# Designing a minibinder for a Selenomonas RHS repeat protein

The target is an RHS repeat protein from Selenomonas, possibly a single domain of it.

Target sequence: MLLSYRYDELGRKISQTDITGRQVNNRFDKSNQLVDICNEFDQSIVSFARDADGAIQKITHANGMWQDIAYDADKNIVSLTVATPDKILAQNTYRYDGNGQRIEKNELTGHNTTL

Starting binder: QSSEAKAALFALLQLVSIPEFSGNPKESLEEALTAIAEVDNYSDEELEEIAKNIDYEKVKKYIAEAEKSKNKLVQAQGDQSQQMLNIHEEYLKQ

Predicted starting complex, target first:
């Protein structure tokens, strides 16, 4: 089953339409970074919040789910969270040595807590 | 069907949409973000059909490749893909 895509002259995917006619449209900020994907009614399906360096800090879905990403000063991922509006499903934290090698992982889930 | 199990399937499908092989991390991230929107646009019925037809070997391959990635975000997403898979599988046993 083929999806239909539209691209701008820079090759960025600006739209996609599935076989049922459902369309999603990409929105970019003034720095040309993808920040929102909307349906054909301009309602947000998913949005991306970014830090000053352009790294994604939060993904927010129309159904109320969200993902949160935290970084240390060296831009290593120190936590990653997946949640519903009511509950954190998983939250992982990480530590790194002075060479940037990952040396610790702690996993916490709503069903299987490791901490 | 519990909202937690649907959320876990939703997150799993988003995470496993990350391309396994990319010489360009920026292109891989944008492909993953686009795939997230495709998953977000699925109806509950479409999600249930996908759940019935999950290729678990392919999912495990994506998780294994994510663990080997030099991109730390991809590594963390692989860890969470395994966690979401575990939640989804536990739900299926009910």

Nothing here is measured: every structure and every effect is a computed prediction.

## Round 1: T34F and Q80D

Problem: What do T34F and Q80D do to the predicted strength of the complex?

Solution: They weaken it greatly, leaving no reliable pose. In helix 5, Q80 lies against target L80 and hydrogen-bonds to its backbone; aspartate is shorter and cannot donate that bond. In helix 2, a bulky ring replaces the lightly engaged T34. Either could be responsible. The starting binder remains the parent sequence.

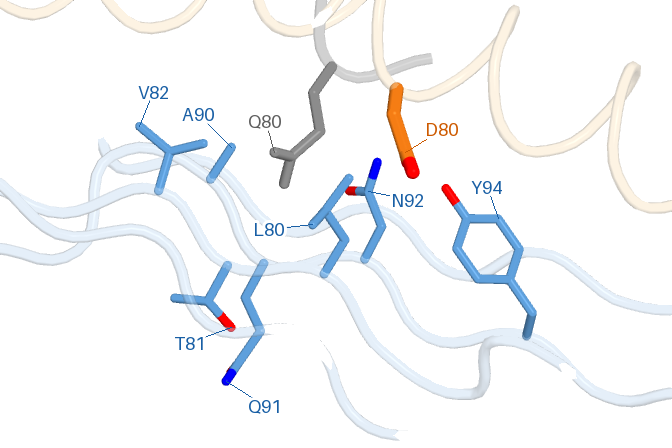
Q80D laid onto the earlier pose near target L80 and V82, with the old side chain gray, the new one orange and target residues blue. Here and below, any dashes link polar atoms that lie close in one sampled model; the text follows the consensus of the predictions, so the two can differ.

## Round 2: L15M and A76V

Problem: Compare the L15M, A76V variant with the parent sequence: which is predicted to bind more tightly?

Solution: The parent sequence. In helix 1, M15 loses leucine's faint touch on target Q67. V76 adds target I77 and L80 to alanine's contact with Y94, but the binder's L33 and D40 lose packing on target I56 and H61. Extra bulk on helix 5 may unsettle helix 2.

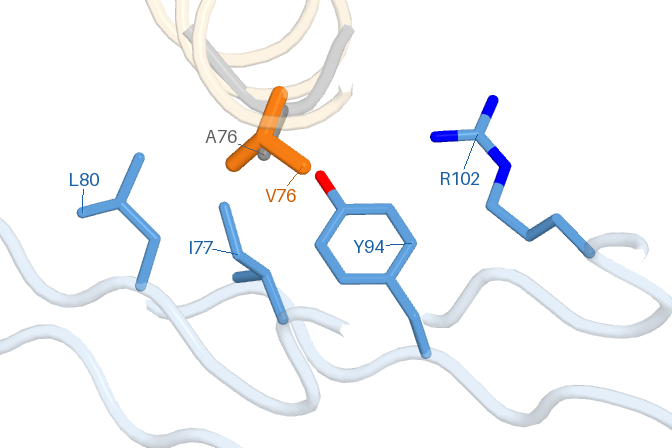
A76V beside target I77, L80 and Y94.

## Round 3: F10Y, L15M, T34A and L73M

Problem: Are F10Y, L15M, T34A and L73M a help, a hindrance or neither for predicted binding?

Solution: Neither, really, so the parent sequence stays. Y10 keeps target M65 but loses H61, while M73 reaches target I69 as well as I77. Positions 15 and 34 give up only marginal contacts. Small gains and losses may cancel.

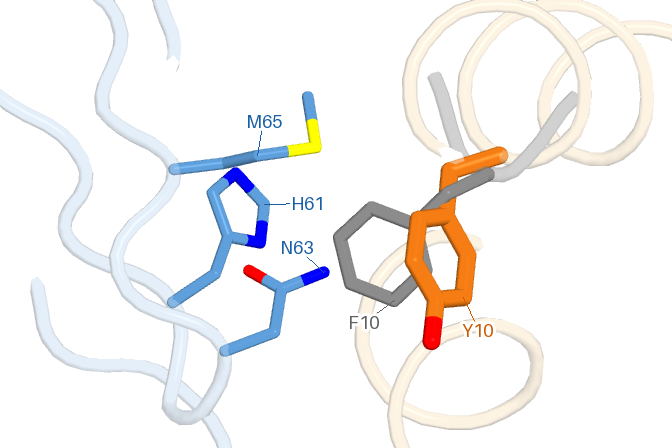
F10Y beside target H61, N63 and M65.

## Round 4: A7V and F10V

Problem: Say we engineer A7V and F10V into helix 1. Do we expect gain, loss or no real change in binding?

Solution: No real change, and neither is kept. V7 rests on target M65 as alanine does, while V10 loses the ring's contacts with target H61 and M65. That ring appears dispensable, at least alongside V7.

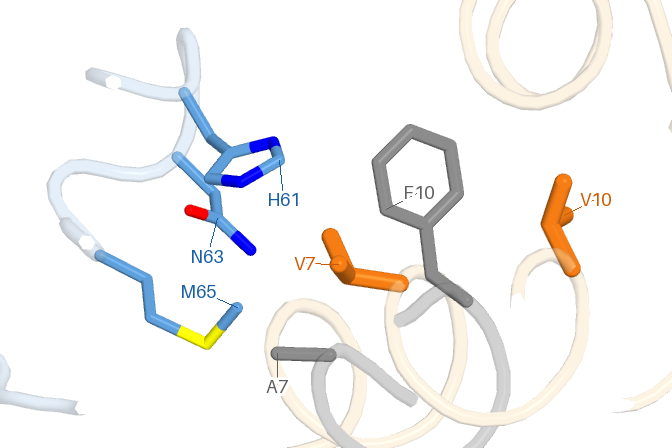
A7V and F10V near target H61 and M65, with the old binder laid onto the new pose.

## Round 5: S43R and K72D

Problem: Predict the direction in which S43R and K72D shift affinity.

Solution: Downward; affinity likely drops. Loop position 43 makes no lasting contact either way. K72 hydrogen-bonds to target N76 and the G100 backbone, whereas D72 only lies against target I77 and Y96. The binder's A7, L33 and A37 also lose contacts. Losing the long hydrogen-bond donor is a plausible cause.

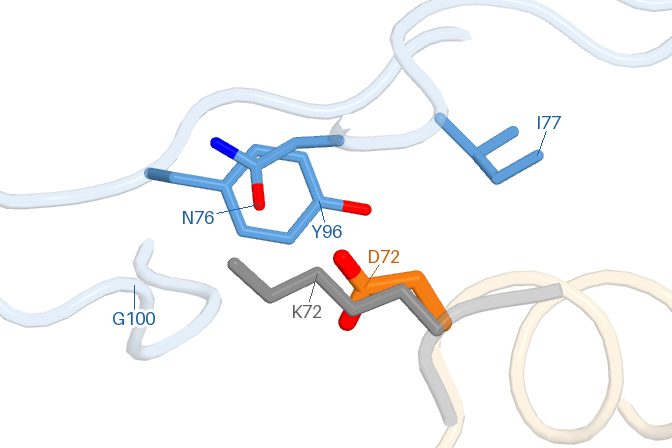
K72D among target N76, I77, Y96 and G100.

## Round 6: F10V, E38Q, Q75M and D79S

Problem: What do F10V, E38Q, Q75M and D79S do to the modelled complex's strength?

Solution: They weaken it severely, and the pose becomes uncertain. In the parent sequence, E38 hydrogen-bonds to target Q16 and Q75 grazes target R102. D79 hydrogen-bonds to target Y94 and forms salt bridges with R102 and K105, which neutral serine cannot replace. With F10V tolerated earlier, D79S is the leading suspect.

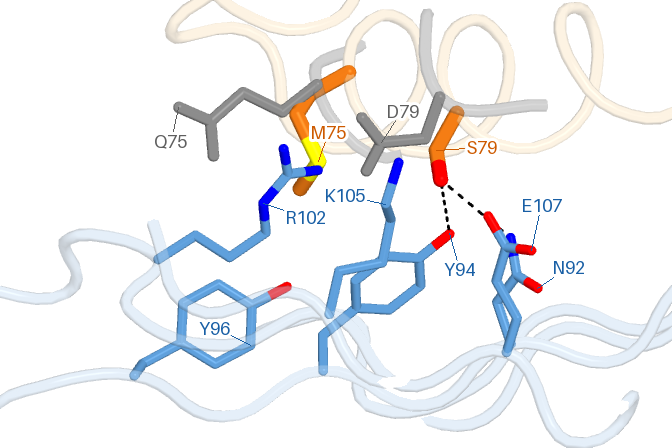
D79S and Q75M near target Y94, R102 and K105.

## Round 7: A7V, N41E, D79Y and I87S

Problem: Which should bind more tightly, the parent sequence or its A7V, N41E, D79Y, I87S variant?

Solution: The parent sequence, by far; the variant has no dependable pose. A7V is tolerated in round 4, but D79Y again removes the salt-bridging charge. The mutations also replace N41, with its backbone hydrogen bond to target R22, and I87, which leans on target H111. The blame cannot be apportioned.

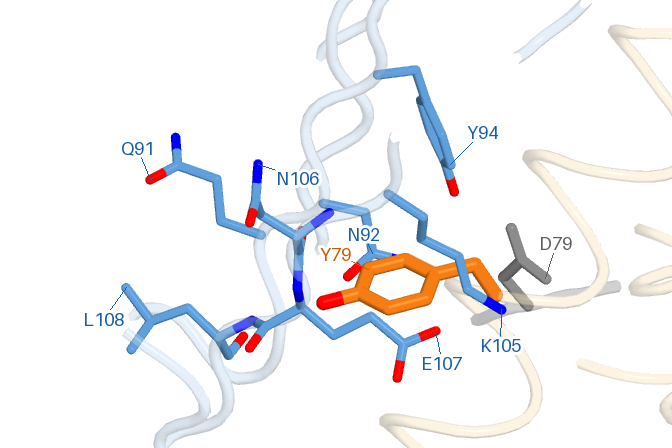
D79Y laid onto the earlier pose near target Y94, K105 and E107.

## Round 8: P19M and T34Q

Problem: What is your verdict on P19M and T34Q for predicted binding: help, hindrance or neither?

Solution: A help, giving a new parent sequence. Where T34 only brushes the target, the longer, polar Q34 makes a backbone hydrogen bond with target Q16 and lies against target L34. The binder's S3, Q14 and L29 gain contacts, although L33 leaves target I56. Position 19 has no steady contact, but replacing proline could relax helix 1, so credit remains shared.

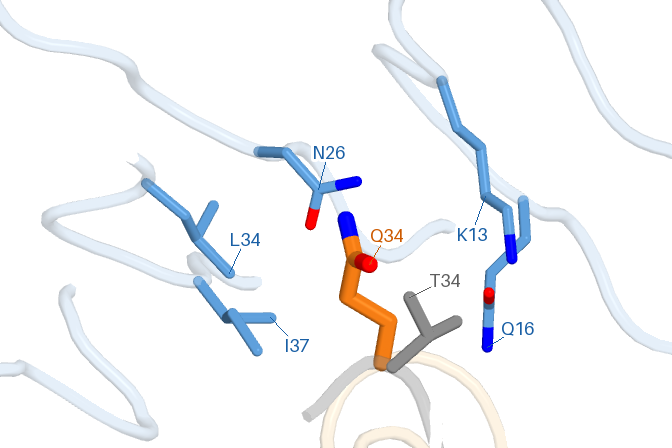
T34Q beside target Q16, N26 and L34.

## Round 9: F10K, L29M, L33D and D40E

Problem: Suppose we introduce F10K, L29M, L33D and D40E. Is the predicted result gain, loss or no real change?

Solution: A large loss, with a shifted pose. L29 and L33 cover hydrophobic target I56, I59 and F48. M29 drifts away, and D33 instead pairs with target K13. K10 trades target M65 for N63, and E40 hydrogen-bonds to the N63 backbone instead of H61. The new polar contacts probably cannot repay uncovering the hydrophobic patch.

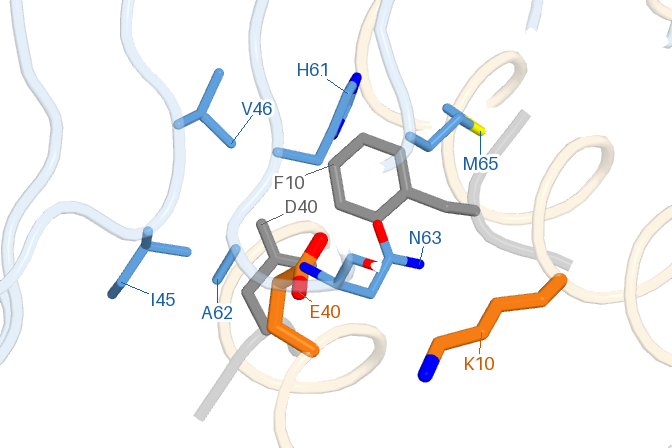
D40E and F10K near target I45, H61, N63 and M65.

## Round 10: E4V, L33Y, N41S and K72A

Problem: Which way do E4V, L33Y, N41S and K72A move predicted affinity?

Solution: Downward. Y33 keeps target F48 and I59, adds H61 and hydrogen-bonds to Q67, but the binder shifts. V4 exchanges a salt bridge to target K87 for packing on M65 and T84, and A72 loses all of lysine's contacts. Position 41 stays marginal. The lost polar anchors may outweigh tyrosine's additions.

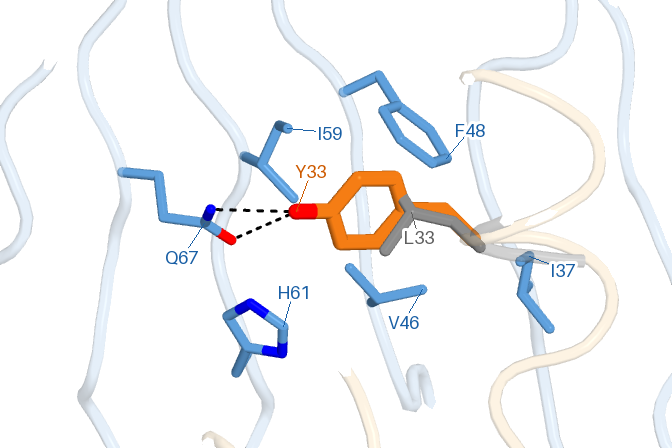
L33Y among target F48, I59, H61 and Q67.

## Round 11: E4W, A7M, Q34G and E38I

Problem: How do E4W, A7M, Q34G and E38I affect the complex's computed strength?

Solution: They weaken it sharply, and the pose moves. W4 and M7 both reach target T84, but the salt bridge to target K87 disappears. I38 loses the hydrogen bond to target Q16. G34 retains its backbone bond but leaves target L34, and glycine may loosen helix 2. Added hydrophobic bulk does not appear to compensate.

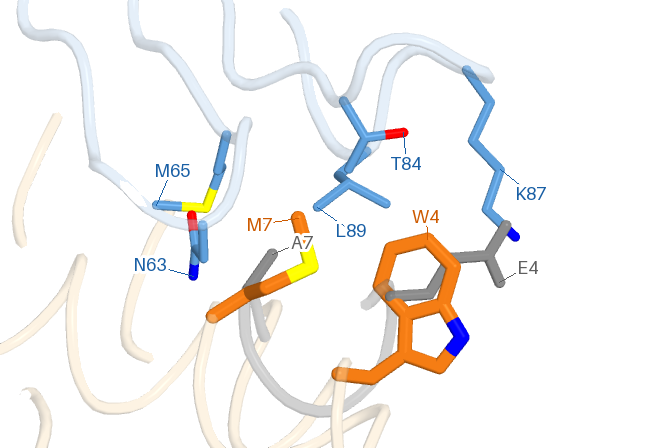
E4W and A7M near target M65, T84, K87 and L89.

## Round 12: E4D, L33F, L73Y and Q77M

Problem: Set the E4D, L33F, L73Y, Q77M variant against the parent sequence: which is expected to hold the target more tightly?

Solution: The parent sequence. D4 keeps the salt bridge to target K87 but misses L89. F33 keeps target F48 and swaps I59 for I56, while Y73 and M77 add packing on target I69 and L80. The pose shifts and the binder's E30 loses its salt bridge to target R50, perhaps because the larger side chains reseat the helices.

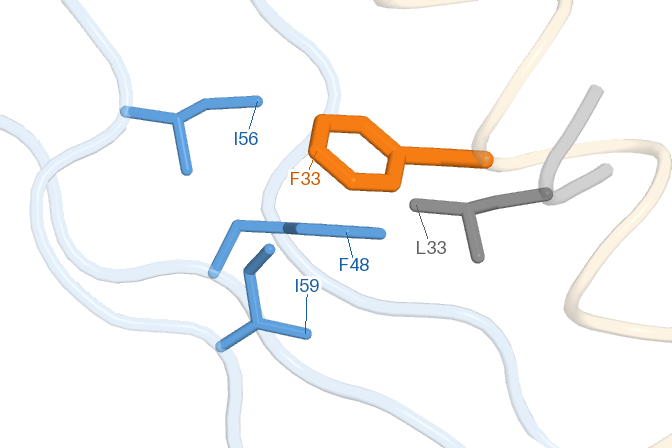
L33F beside target F48, I56 and I59.

## Round 13: Q1S, A11L, L47I and Q80S

Problem: Would Q1S, A11L, L47I and Q80S be predicted to help binding, hinder it or do neither?

Solution: They help, and all four enter the parent sequence. L11 reaches target M65, which alanine does not, pairing two hydrophobic side chains. The smaller S80 keeps target L80 but releases V82. Positions 1 and 47 make no stable target contact. As the pose shifts, the binder's L33 gains target L34, while S3, Q14 and L29 lose their round 8 gains. L11 is an appealing explanation, but is never tested alone.

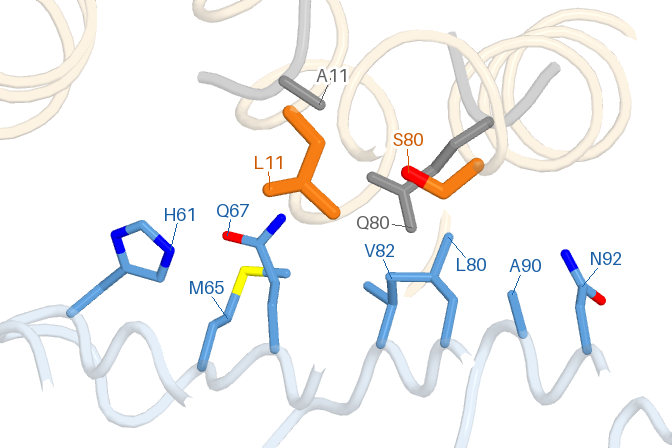
Q80S and A11L near target M65, L80 and V82.

## Round 14: E4R, L33E, Q77T and D79S

Problem: Say we build in E4R, L33E, Q77T and D79S. Gain, loss or no real change in modelled binding?

Solution: A heavy loss, with no trustworthy pose. R4 would face the like charge of target K87, and E33 would put a charge against hydrophobic target L34, F48 and I56. T77 may be too short for glutamine's hydrogen bond to target Q67, and S79 cannot salt-bridge with target R102. Any could contribute.

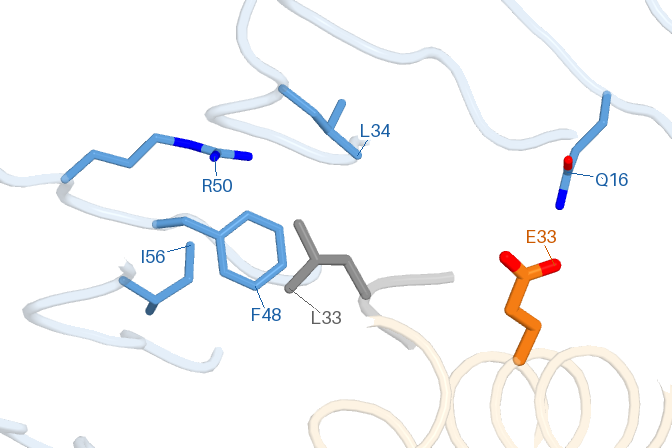
L33E laid onto the earlier pose near target L34, F48 and I56.

## Round 15: L33Y and D40S

Problem: Predict how L33Y and D40S shift affinity.

Solution: Downward; affinity likely falls. Y33 keeps target F48 and gains V46, but loses L34 and I56. D40 nestles against target I45, V46 and H61 and hydrogen-bonds to H61, whereas S40 only skims the first two. Both helix 2 positions seem to fit less well, even though the binder's K72 recovers its hydrogen bonds.

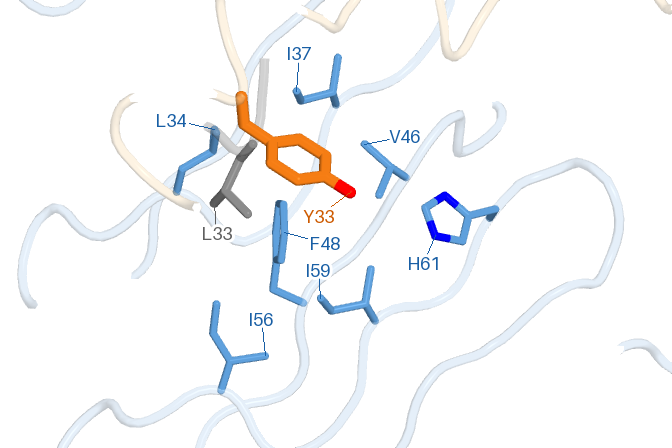
L33Y among target L34, V46, F48 and I56.

## Round 16: D40S and N41Q

Problem: What do D40S and N41Q do to the predicted strength of the complex?

Solution: They weaken it. Q41 touches target I45 just as asparagine does. This time S40 keeps the hydrogen bond to target H61, yet still loses packing on V46 and H61. The binder's I87 also leaves target L89. Aspartate's size or charge may matter beyond the hydrogen bond.

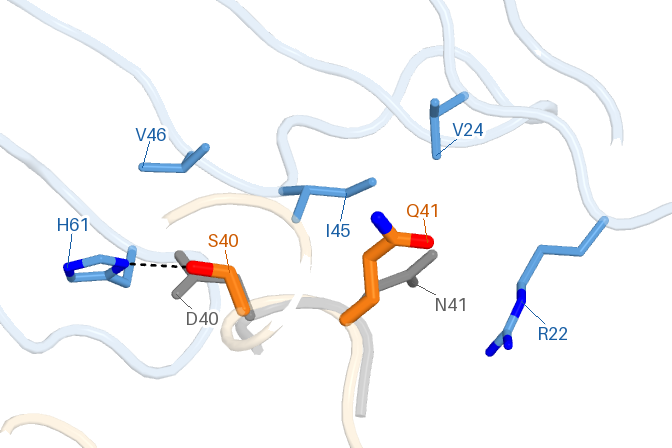
D40S and N41Q near target I45, V46 and H61.

## Round 17: A7V, N41Y, A76S and D79N

Problem: Which is predicted to bind more tightly, the A7V, N41Y, A76S, D79N variant or the parent sequence?

Solution: The parent sequence, by a wide margin; the variant cannot be placed reliably. V7 and Y41 add bulk where the old residues meet target M65 and I45, and S76 brings a hydroxyl toward hydrophobic target I69. N79 preserves aspartate's shape but lacks the charge for target R102. That points to the charge, without isolating it.

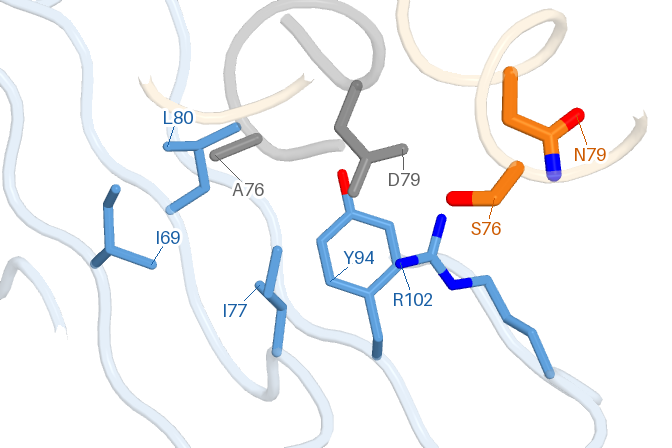
D79N and A76S laid onto the earlier pose near target I69, Y94 and R102.

## The resulting design

The round 13 design is the best overall, carrying Q1S, A11L, P19M, T34Q, L47I and Q80S. It is predicted to bind far better than the starting binder, and its modelled interface is confident.

Final binder: SSSEAKAALFLLLQLVSIMEFSGNPKESLEEALQAIAEVDNYSDEEIEEIAKNIDYEKVKKYIAEAEKSKNKLVQAQGDSSQQMLNIHEEYLKQ

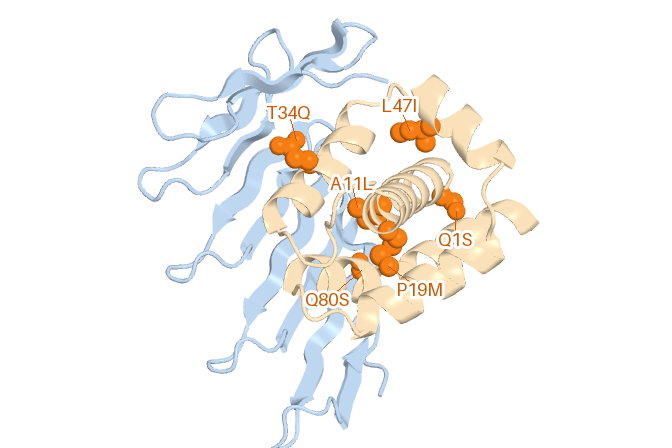
The whole final complex, with the target pale blue, the binder pale orange and side chains that differ from the start as orange spheres.

## What this target wants

The predictions favor three helices laid across the target's strands, although mutations always come in groups, so single-position preferences are inferences.

On helix 1, they favor hydrophobic residues at 7 and 11 around target M65, and glutamate at 4 for target K87. Position 10 seems more forgiving.

On helix 2, they favor leucines at 29 and 33 over the hydrophobic patch around target F48 and I56, glutamine at 34 for hydrogen bonds to target Q16 and N26, and aspartate at 40 against target H61.

On helix 5, they favor lysine at 72, alanine at 76, serine at 80 and aspartate at 79 beside target Y94 and R102. The binder's Q77 and Q83 hydrogen-bond to target Q67 and N92, while its M84 and I87 cover target L89.

The predictions argue against acidic or aromatic residues at 33, resizing D40, and above all removing the charge at 79: every variant that does so loses a reliable pose.